# Changing a minibinder against a DUF1488 family protein

The target is a DUF1488 family protein from Sphingomonas psychrotolerans.

Target sequence: MIPHWRPGMPNRLEIDQASVTDNDLTRQVEFTAELDGDEREFAVKYAVLKELSGDEPDEDALELFERFSDEIADICAEAALQRPSASVVIVDENDLE

Starting binder: QNQSSSAYKRAFRRLRQQLRALRAARAKLLALAAKSGGGSKAIQAQLLSIKYQIRRIRRQMPHVYKQEKAQKKKKKKKQQ

Computed backbone of the complex, before any changes:
Amino acid sequence: MIPHWRPGMPNRLEIDQASVTDNDLTRQVEFTAELDGDEREFAVKYAVLKELSGDEPDEDALELFERFSDEIADICAEAALQRPSASVVIVDENDLE
Amino acid sequence: QNQSSSAYKRAFRRLRQQLRALRAARAKLLALAAKSGGGSKAIQAQLLSIKYQIRRIRRQMPHVYKQEKAQKKKKKKKQQ
Repeated sequence: MIPHWRPGMPNRLEIDQASVTDNDLTRQVEFTAELDGDEREFAVKYAVLKELSGDEPDEDALELFERFSDEIADICAEAALQRPSASVVIVDENDLE
Repeated sequence: QNQSSSAYKRAFRRLRQQLRALRAARAKLLALAAKSGGGSKAIQAQLLSIKYQIRRIRRQMPHVYKQEKAQKKKKKKKQQ
């Protein structure tokens, strides 16, 4: 029997909005989120925001993060599942495929 | 006006729903491949096809966003 991905799909990160921080030194948006009861740390590179929006995120990274938050949550959930031992899940443009 | 905003929300929802379906299909194929020790050539071809479909759909998002921004600028200019 081929296992179904998960009961109760779609699976989504629950992003802690108070934790969302723009880090322009490392060019990423950082946050904590809950996936299936597990709290994980994430960083979404600016390159992801550029690929989703077509815009350079230099002055509006948090605005772009919020605007695309549903897709970012889906991408990050999949990345976290593929990297269960990572202390920080760093999501870049290669994760968009 | 409100119809245009709803049209962009529906377009993004549709793209996300398509991506979720493709990701679910990929997860099933990866599980099948793991059971068979890497999977057959047919499974690998299906995984590659899903990868290109995901890329094609994801790349529509900046186009929809650009149109949404252009519509907002047009509305803001009319209000001024």

Every structure and binding effect here is a computed prediction, not a measurement.

## Arginine 23 to valine, isoleucine 54 to valine

The binder's Arg23, in helix 1, forms a salt bridge with target Glu78; Ile54, in helix 2, rests against target Glu97. Is predicted binding diminished in this variant?

Yes, diminished. Val23 only grazes the target, Val54 loses touch, and the binder shifts, breaking other bonds to Glu97. The valines probably lack the necessary reach. The starting binder remains the working design.

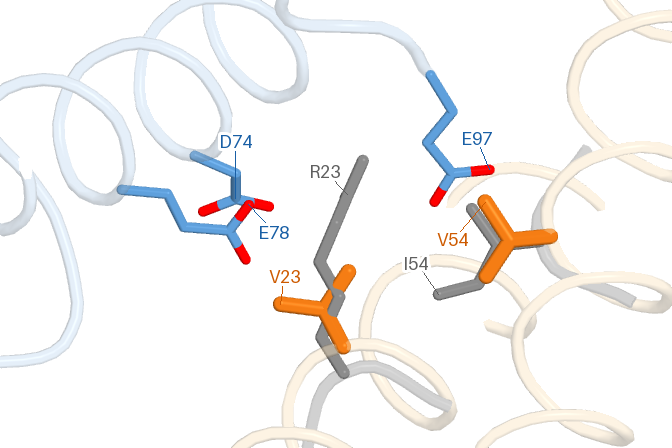
Arginine 23 and isoleucine 54 to valine near target Asp74, Glu78 and Glu97, with the old binder overlaid on the new pose (old side chains gray, new orange, target blue). The close-ups each come from a single predicted structure, whose polar contacts are dashed; the text goes by what most predictions agree on, which may be fewer bonds.

## Leucine 19 to isoleucine, arginine 58 to glutamine

Binder Leu19, in helix 1, has no lasting contact; Arg58, in helix 2, pairs with target Glu51 and touches Leu96. Is this variant expected to bind worse?

Yes, much worse. Ile19 brushes target Glu71, while Gln58 hydrogen-bonds to Leu96's backbone, perhaps a poor trade for the salt bridge. Neither change is kept.

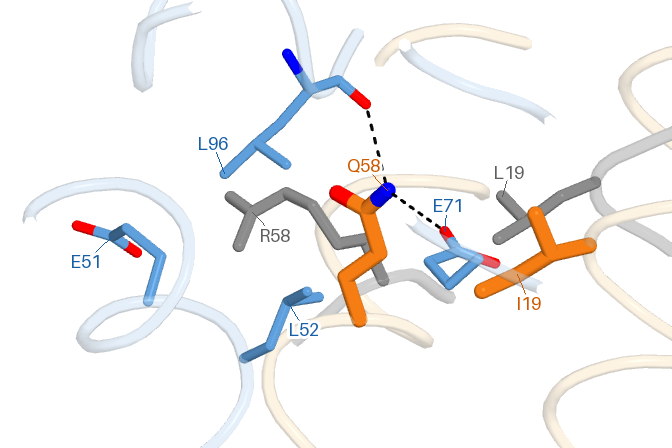
Leucine 19 to isoleucine and arginine 58 to glutamine, with target Glu51, Leu52, Glu71 and Leu96.

## Leucine 30 to histidine, alanine 34 to lysine, lysine 66 to glutamine

Binder Leu30 and Ala34, in helix 1, and Lys66, in helix 2, make no steady contact. What happens to predicted binding with these changes?

It improves, and this becomes the working design. Gln66 hydrogen-bonds to target Asp55 and the Ser53 backbone, while His30 and Lys34 stay clear. Its amide plausibly anchors the binder there, though the pose also shifts and no change is tested alone.

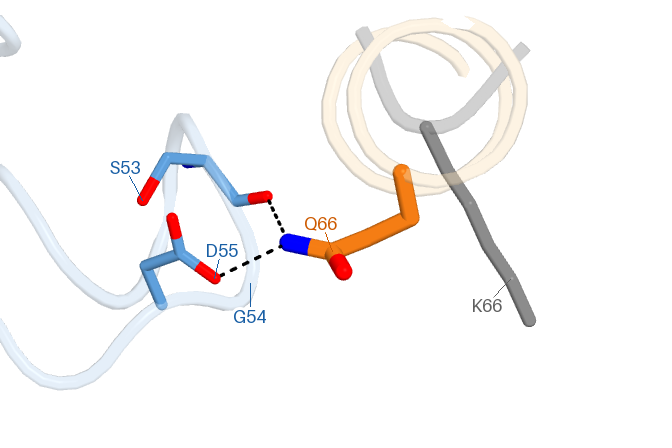
Lysine 66 to glutamine, with target Ser53, Gly54 and Asp55.

## Phenylalanine 12 to glutamate, leucine 19 to lysine, alanine 24 to phenylalanine

In binder helix 1, Phe12 lies against target Arg67 and Phe68, Leu19 now meets Glu71, and Ala24 is free. How does this variant compare with the working design?

It is predicted to fall far short and is dropped. In a shifted pose, Glu12 pairs with target Arg67, Lys19 with Asp70 and Glu71, and Phe24 touches Arg6 and Met9. Exposed salt bridges may not repay the lost aromatic packing.

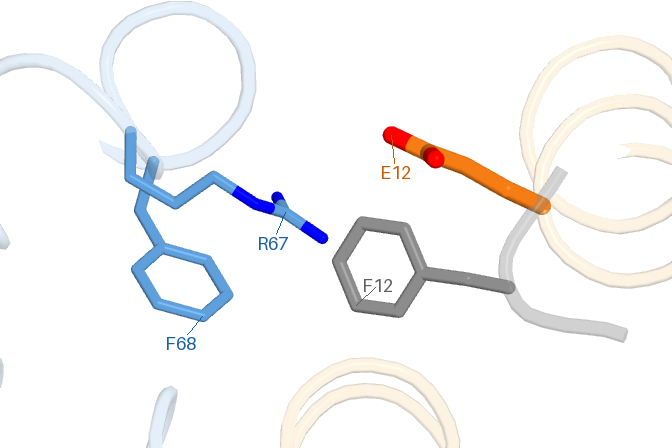
Phenylalanine 12 to glutamate, with target Arg67 and Phe68.

## Lysine 51 to arginine, arginine 58 to glutamine

In binder helix 2, Lys51 grazes target Glu97; Arg58 now bridges Glu71 and Asp74 and touches Ile75. Do these changes loosen the modelled hold?

Yes, the hold is reduced, so neither stays. Arg51 settles against Glu97, but Gln58 only skims target Ile75 and Leu96. It probably gives up charge pairing without adding useful packing.

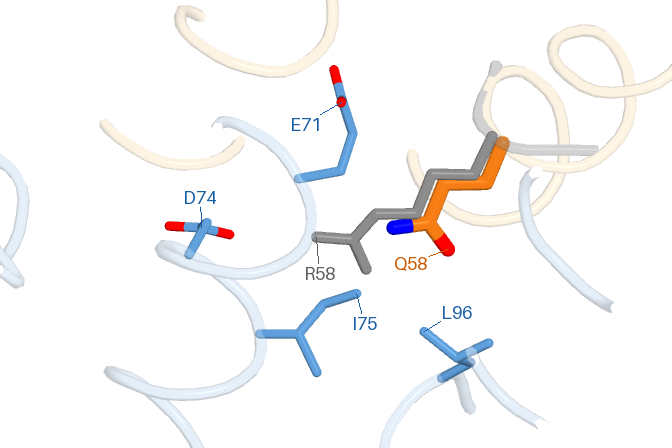
Arginine 58 to glutamine, with target Glu71, Asp74, Ile75 and Leu96.

## Alanine 24 to leucine, arginine 58 to asparagine, glutamine 66 to asparagine

Binder Ala24 is free, Arg58 pairs with target Glu71 and Asp74, and Gln66 bonds to Ser53 and Asp55. Do these changes help or harm predicted binding?

They harm it greatly and are discarded. No reliable placement emerges, so contacts cannot explain the result. The shorter asparagines might fail to reach their partners.

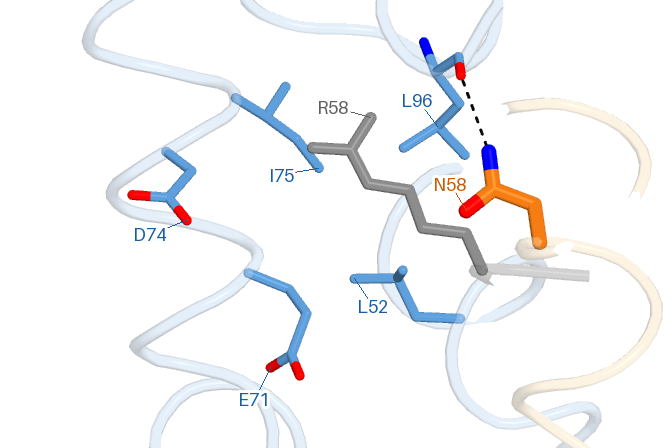
Arginine 58 to asparagine, with target Leu52, Glu71, Asp74, Ile75 and Leu96.

## Leucine 19 to tyrosine, arginine 58 to tyrosine, glutamine 66 to phenylalanine

Binder Leu19 and Arg58 both meet target Glu71, while Gln66 holds Ser53 and Asp55. Is computed binding diminished here?

Yes, severely, and the working design stands. The binder's position is too uncertain to read contacts. The rings may crowd the interface, and phenylalanine cannot make glutamine's hydrogen bonds.

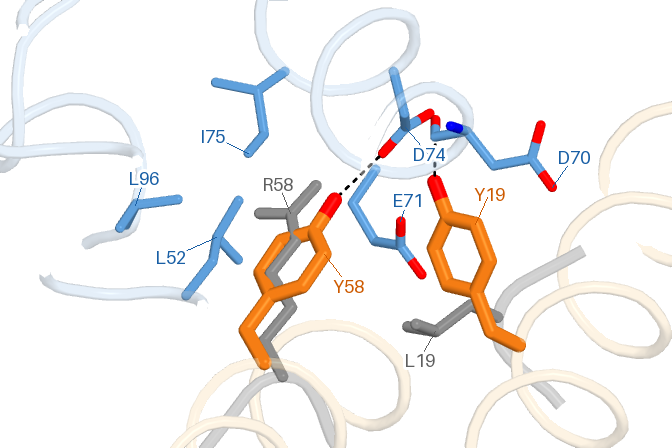
Leucine 19 and arginine 58 to tyrosine, with target Leu52, Asp70, Glu71, Asp74, Ile75 and Leu96.

## Phenylalanine 12 to alanine, proline 62 to serine, glutamate 68 to tyrosine

Binder Phe12 covers target Arg67 and Phe68. In helix 2, Pro62 sits against target Leu52 and Ser53, and Glu68 pairs with Arg67. Is this variant predicted to bind worse?

Yes, far worse; it is set aside. The binder moves, Ala12 loses contact, Tyr68 hardly reaches Arg67, and Ser62 bonds to Ser53's backbone. That bond probably cannot replace the lost packing and charge pairing.

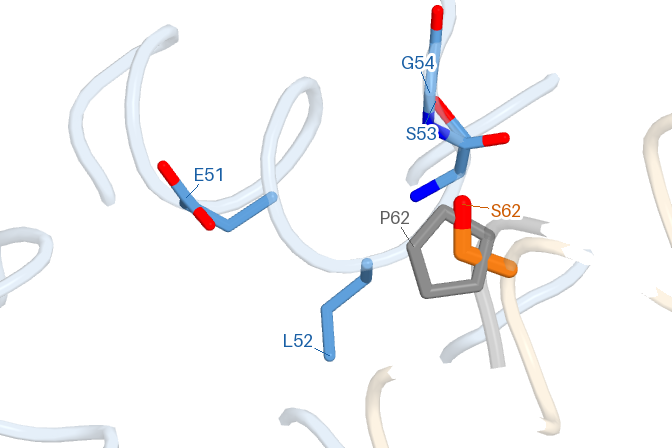
Proline 62 to serine, with target Glu51, Leu52, Ser53 and Gly54.

## Arginine 23 to glutamate, alanine 24 to methionine, arginine 55 to alanine

Binder Arg23 now pairs with target Glu71 and touches Asp74, Ala24 is free, and helix 2's Arg55 brushes Leu96 and Glu97. What happens to modelled binding?

It gets much weaker, and nothing carries forward. Without a trustworthy structure the cause is uncertain, but this acidic surface would likely repel Glu23.

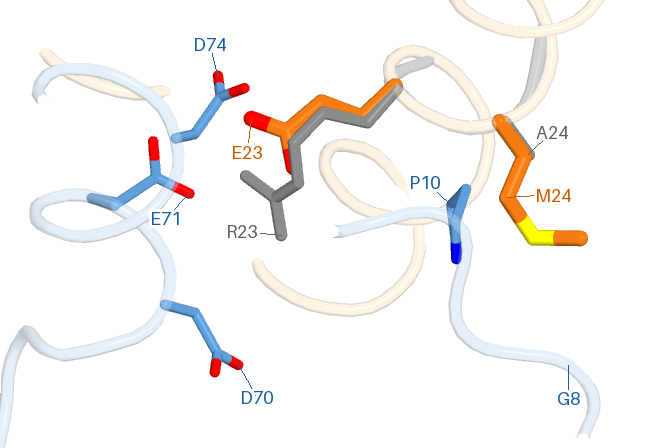
Arginine 23 to glutamate and alanine 24 to methionine, overlaid on the earlier pose, with target Gly8, Pro10, Asp70, Glu71 and Asp74.

## Alanine 27 to isoleucine, arginine 58 to isoleucine

Binder Ala27, in helix 1, has no steady partner; Arg58 bridges target Glu71 and Asp74 and touches Ile75. How does this variant measure up against the working design?

It is predicted to outperform it and becomes the working design. Ile27 nestles against target Glu78 and Leu81, and Ile58 against Leu96. The pose shifts, letting binder Arg16 pair with Glu71. Nonpolar packing apparently outweighs the lost salt bridges, though neither isoleucine can be credited alone.

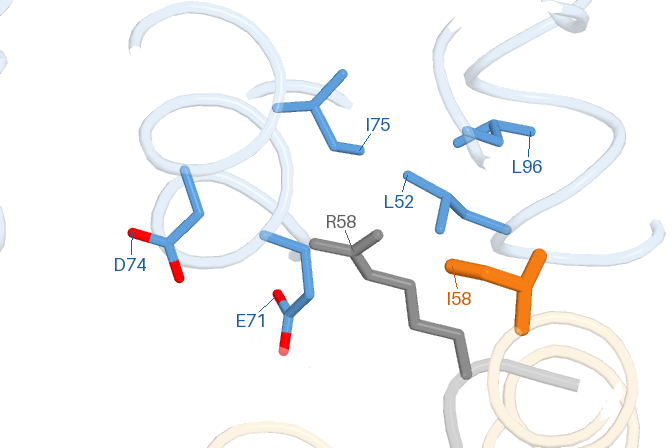
Arginine 58 to isoleucine, with target Leu52, Glu71, Asp74, Ile75 and Leu96.

## Lysine 28 to valine, lysine 51 to glutamine

Binder Lys28, in helix 1, makes no lasting contact; Lys51 lies against target Glu97. Do these changes reduce the predicted grip?

Yes, it weakens, and both lysines stay. Val28 remains clear, Gln51 hydrogen-bonds to Glu97, and binder Arg16 loses its Glu71 bridge. Less positive charge may mean less attraction to this acidic target.

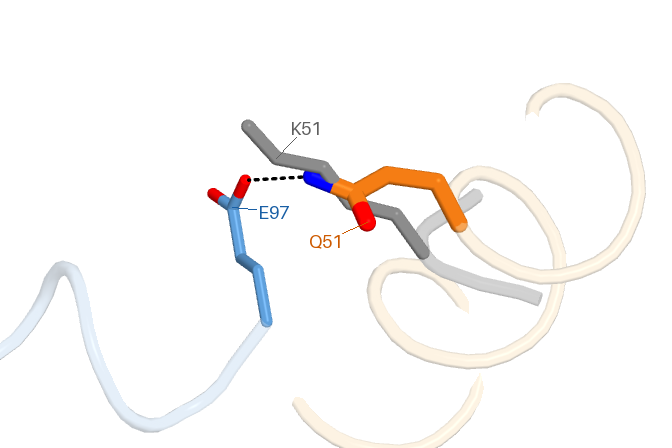
Lysine 51 to glutamine, with target Glu97.

## Isoleucine 50 to valine, lysine 51 to glutamine

In binder helix 2, Ile50 has no steady target contact, while Lys51 touches target Glu97. Does this pair help or harm computed binding?

It harms it badly and is left behind. Val50 stays out of contact, Gln51 bonds to target Glu78 instead, and the shifted binder loses packing through Arg20 and Arg23. Ile50 might brace the helices, but contacts leave the size of the drop unexplained.

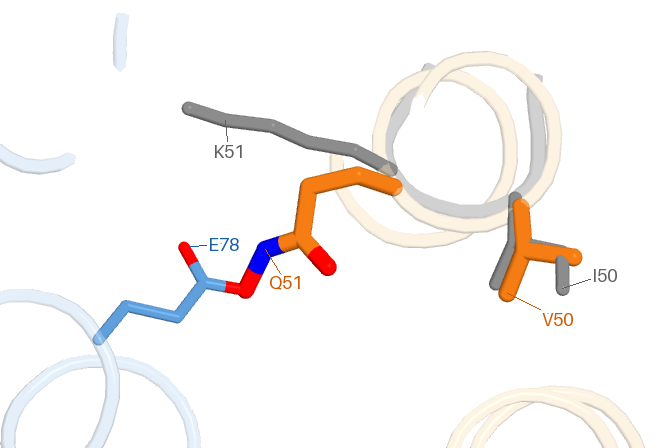
Isoleucine 50 to valine and lysine 51 to glutamine near target Glu78, with the old binder overlaid on the new pose.

## Arginine 55 to tyrosine, lysine 69 to histidine

In binder helix 2, Arg55 forms a salt bridge with target Glu97, and Lys69 with Asp55. Is binding expected to be diminished?

Yes, diminished, so the working design is unchanged. Tyr55 still leans on Glu97, but His69 loses contact. These largely neutral side chains sacrifice both bridges, the likely cost.

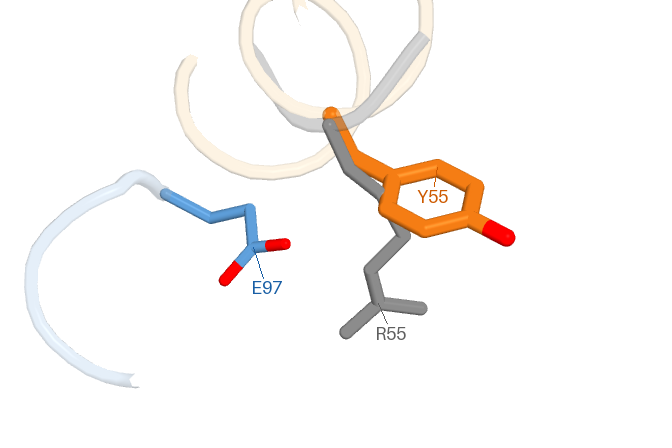
Arginine 55 to tyrosine, with target Glu97.

## Isoleucine 58 to serine, tyrosine 65 to histidine, glutamate 68 to aspartate

In binder helix 2, Ile58 touches target Leu96; Tyr65 contacts Ser53, Leu64, Arg67 and Phe68; and Glu68 pairs with Arg67. Is this variant predicted to bind worse?

Yes, much worse, and it is abandoned. Asp68 keeps the bridge, but Ser58 only skims target Glu51 and Leu96. His65 hydrogen-bonds to Asp55 and Arg67 yet loses Leu64. Reduced nonpolar packing is the probable cause.

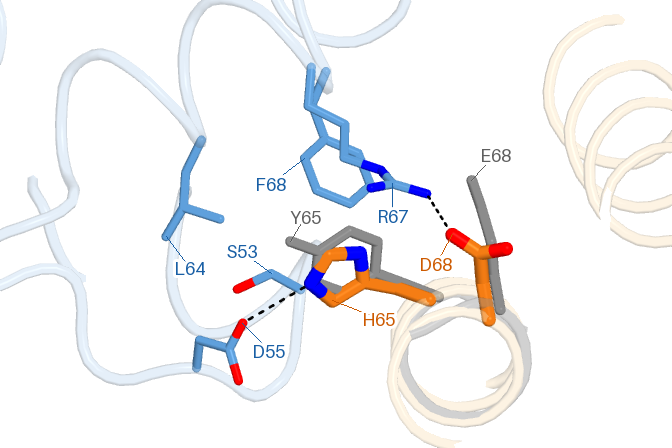
Tyrosine 65 to histidine and glutamate 68 to aspartate, with target Ser53, Asp55, Leu64, Arg67 and Phe68.

## Methionine 61 to tyrosine, proline 62 to leucine, glutamate 68 to tryptophan

In binder helix 2, Met61 meets target Glu71, Pro62 meets Leu52 and Ser53, and Glu68 pairs with Arg67. What becomes of predicted binding?

It weakens sharply, and the changes are dropped. No dependable arrangement is found, leaving no contacts to interpret. The bulkier side chains may simply not fit.

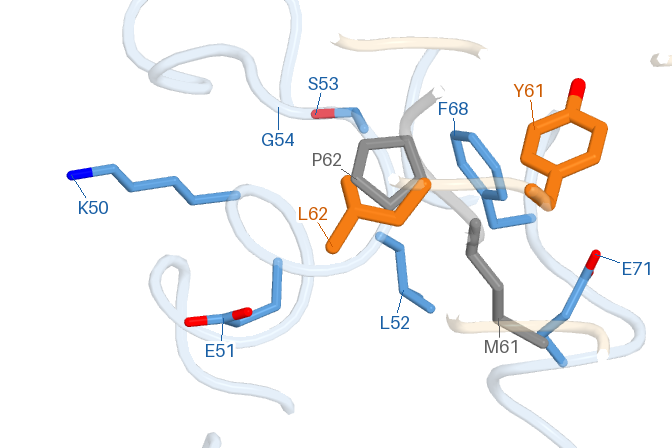
Methionine 61 to tyrosine and proline 62 to leucine, with target Lys50, Glu51, Leu52, Ser53, Gly54, Phe68 and Glu71.

## Arginine 26 to histidine, lysine 51 to arginine, tyrosine 65 to histidine

Binder Arg26, in helix 1, bonds to target Glu78 and the Glu97 backbone; Lys51 touches Glu97; and Tyr65 contacts Ser53, Leu64, Arg67 and Phe68. How does this variant fare against the working design?

It is predicted to underperform heavily and is not kept. His26 only hydrogen-bonds to Glu78, Arg51 grazes Glu97, and His65 bonds to Asp55 but leaves Leu64 and Arg67. The histidines seem to supply too little charge and packing.

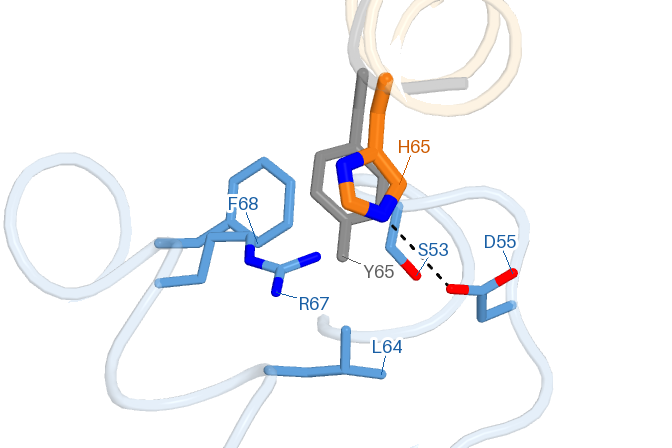
Tyrosine 65 to histidine, with target Ser53, Asp55, Leu64, Arg67 and Phe68.

## What this target wants from a binder

The best design carries Ile27, His30, Lys34, Ile58 and Gln66. It is predicted to bind better than the starting binder, through a confidently modelled interface.

Final binder: QNQSSSAYKRAFRRLRQQLRALRAARIKLHALAKKSGGGSKAIQAQLLSIKYQIRRIIRQMPHVYQQEKAQKKKKKKKQQ

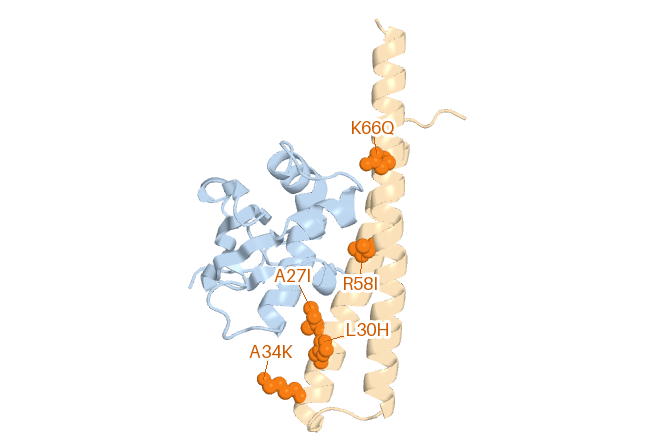
The final complex, with the target pale blue, the binder pale orange and changed side chains as orange spheres.

Because changes came in groups, conclusions about single positions are inferences. The predictions favor long, positive side chains facing the target's acidic surface: binder Arg16, Arg20, Arg23 and Arg26 along target Asp70, Glu71, Asp74 and Glu78, Lys51 and Arg55 at Glu97, and Lys69 at Asp55.

They also favor close packing, with the binder's aromatic Phe12 and Tyr65 over target Arg67 and Phe68, Pro62 against Leu52, and branched, nonpolar Ile27 and Ile58 on Leu81 and Leu96. Binder Ile54 and Met61 add contact, Gln66 supplies hydrogen bonds to target Ser53 and Asp55, and binder Glu68 complements target Arg67.

The predictions argue against removing or reversing those positive charges, replacing the lysine at binder position 51, putting neutral polar residues at 58, shrinking the rings at 12 and 65, or adding bulk at 61, 62 and 68 together.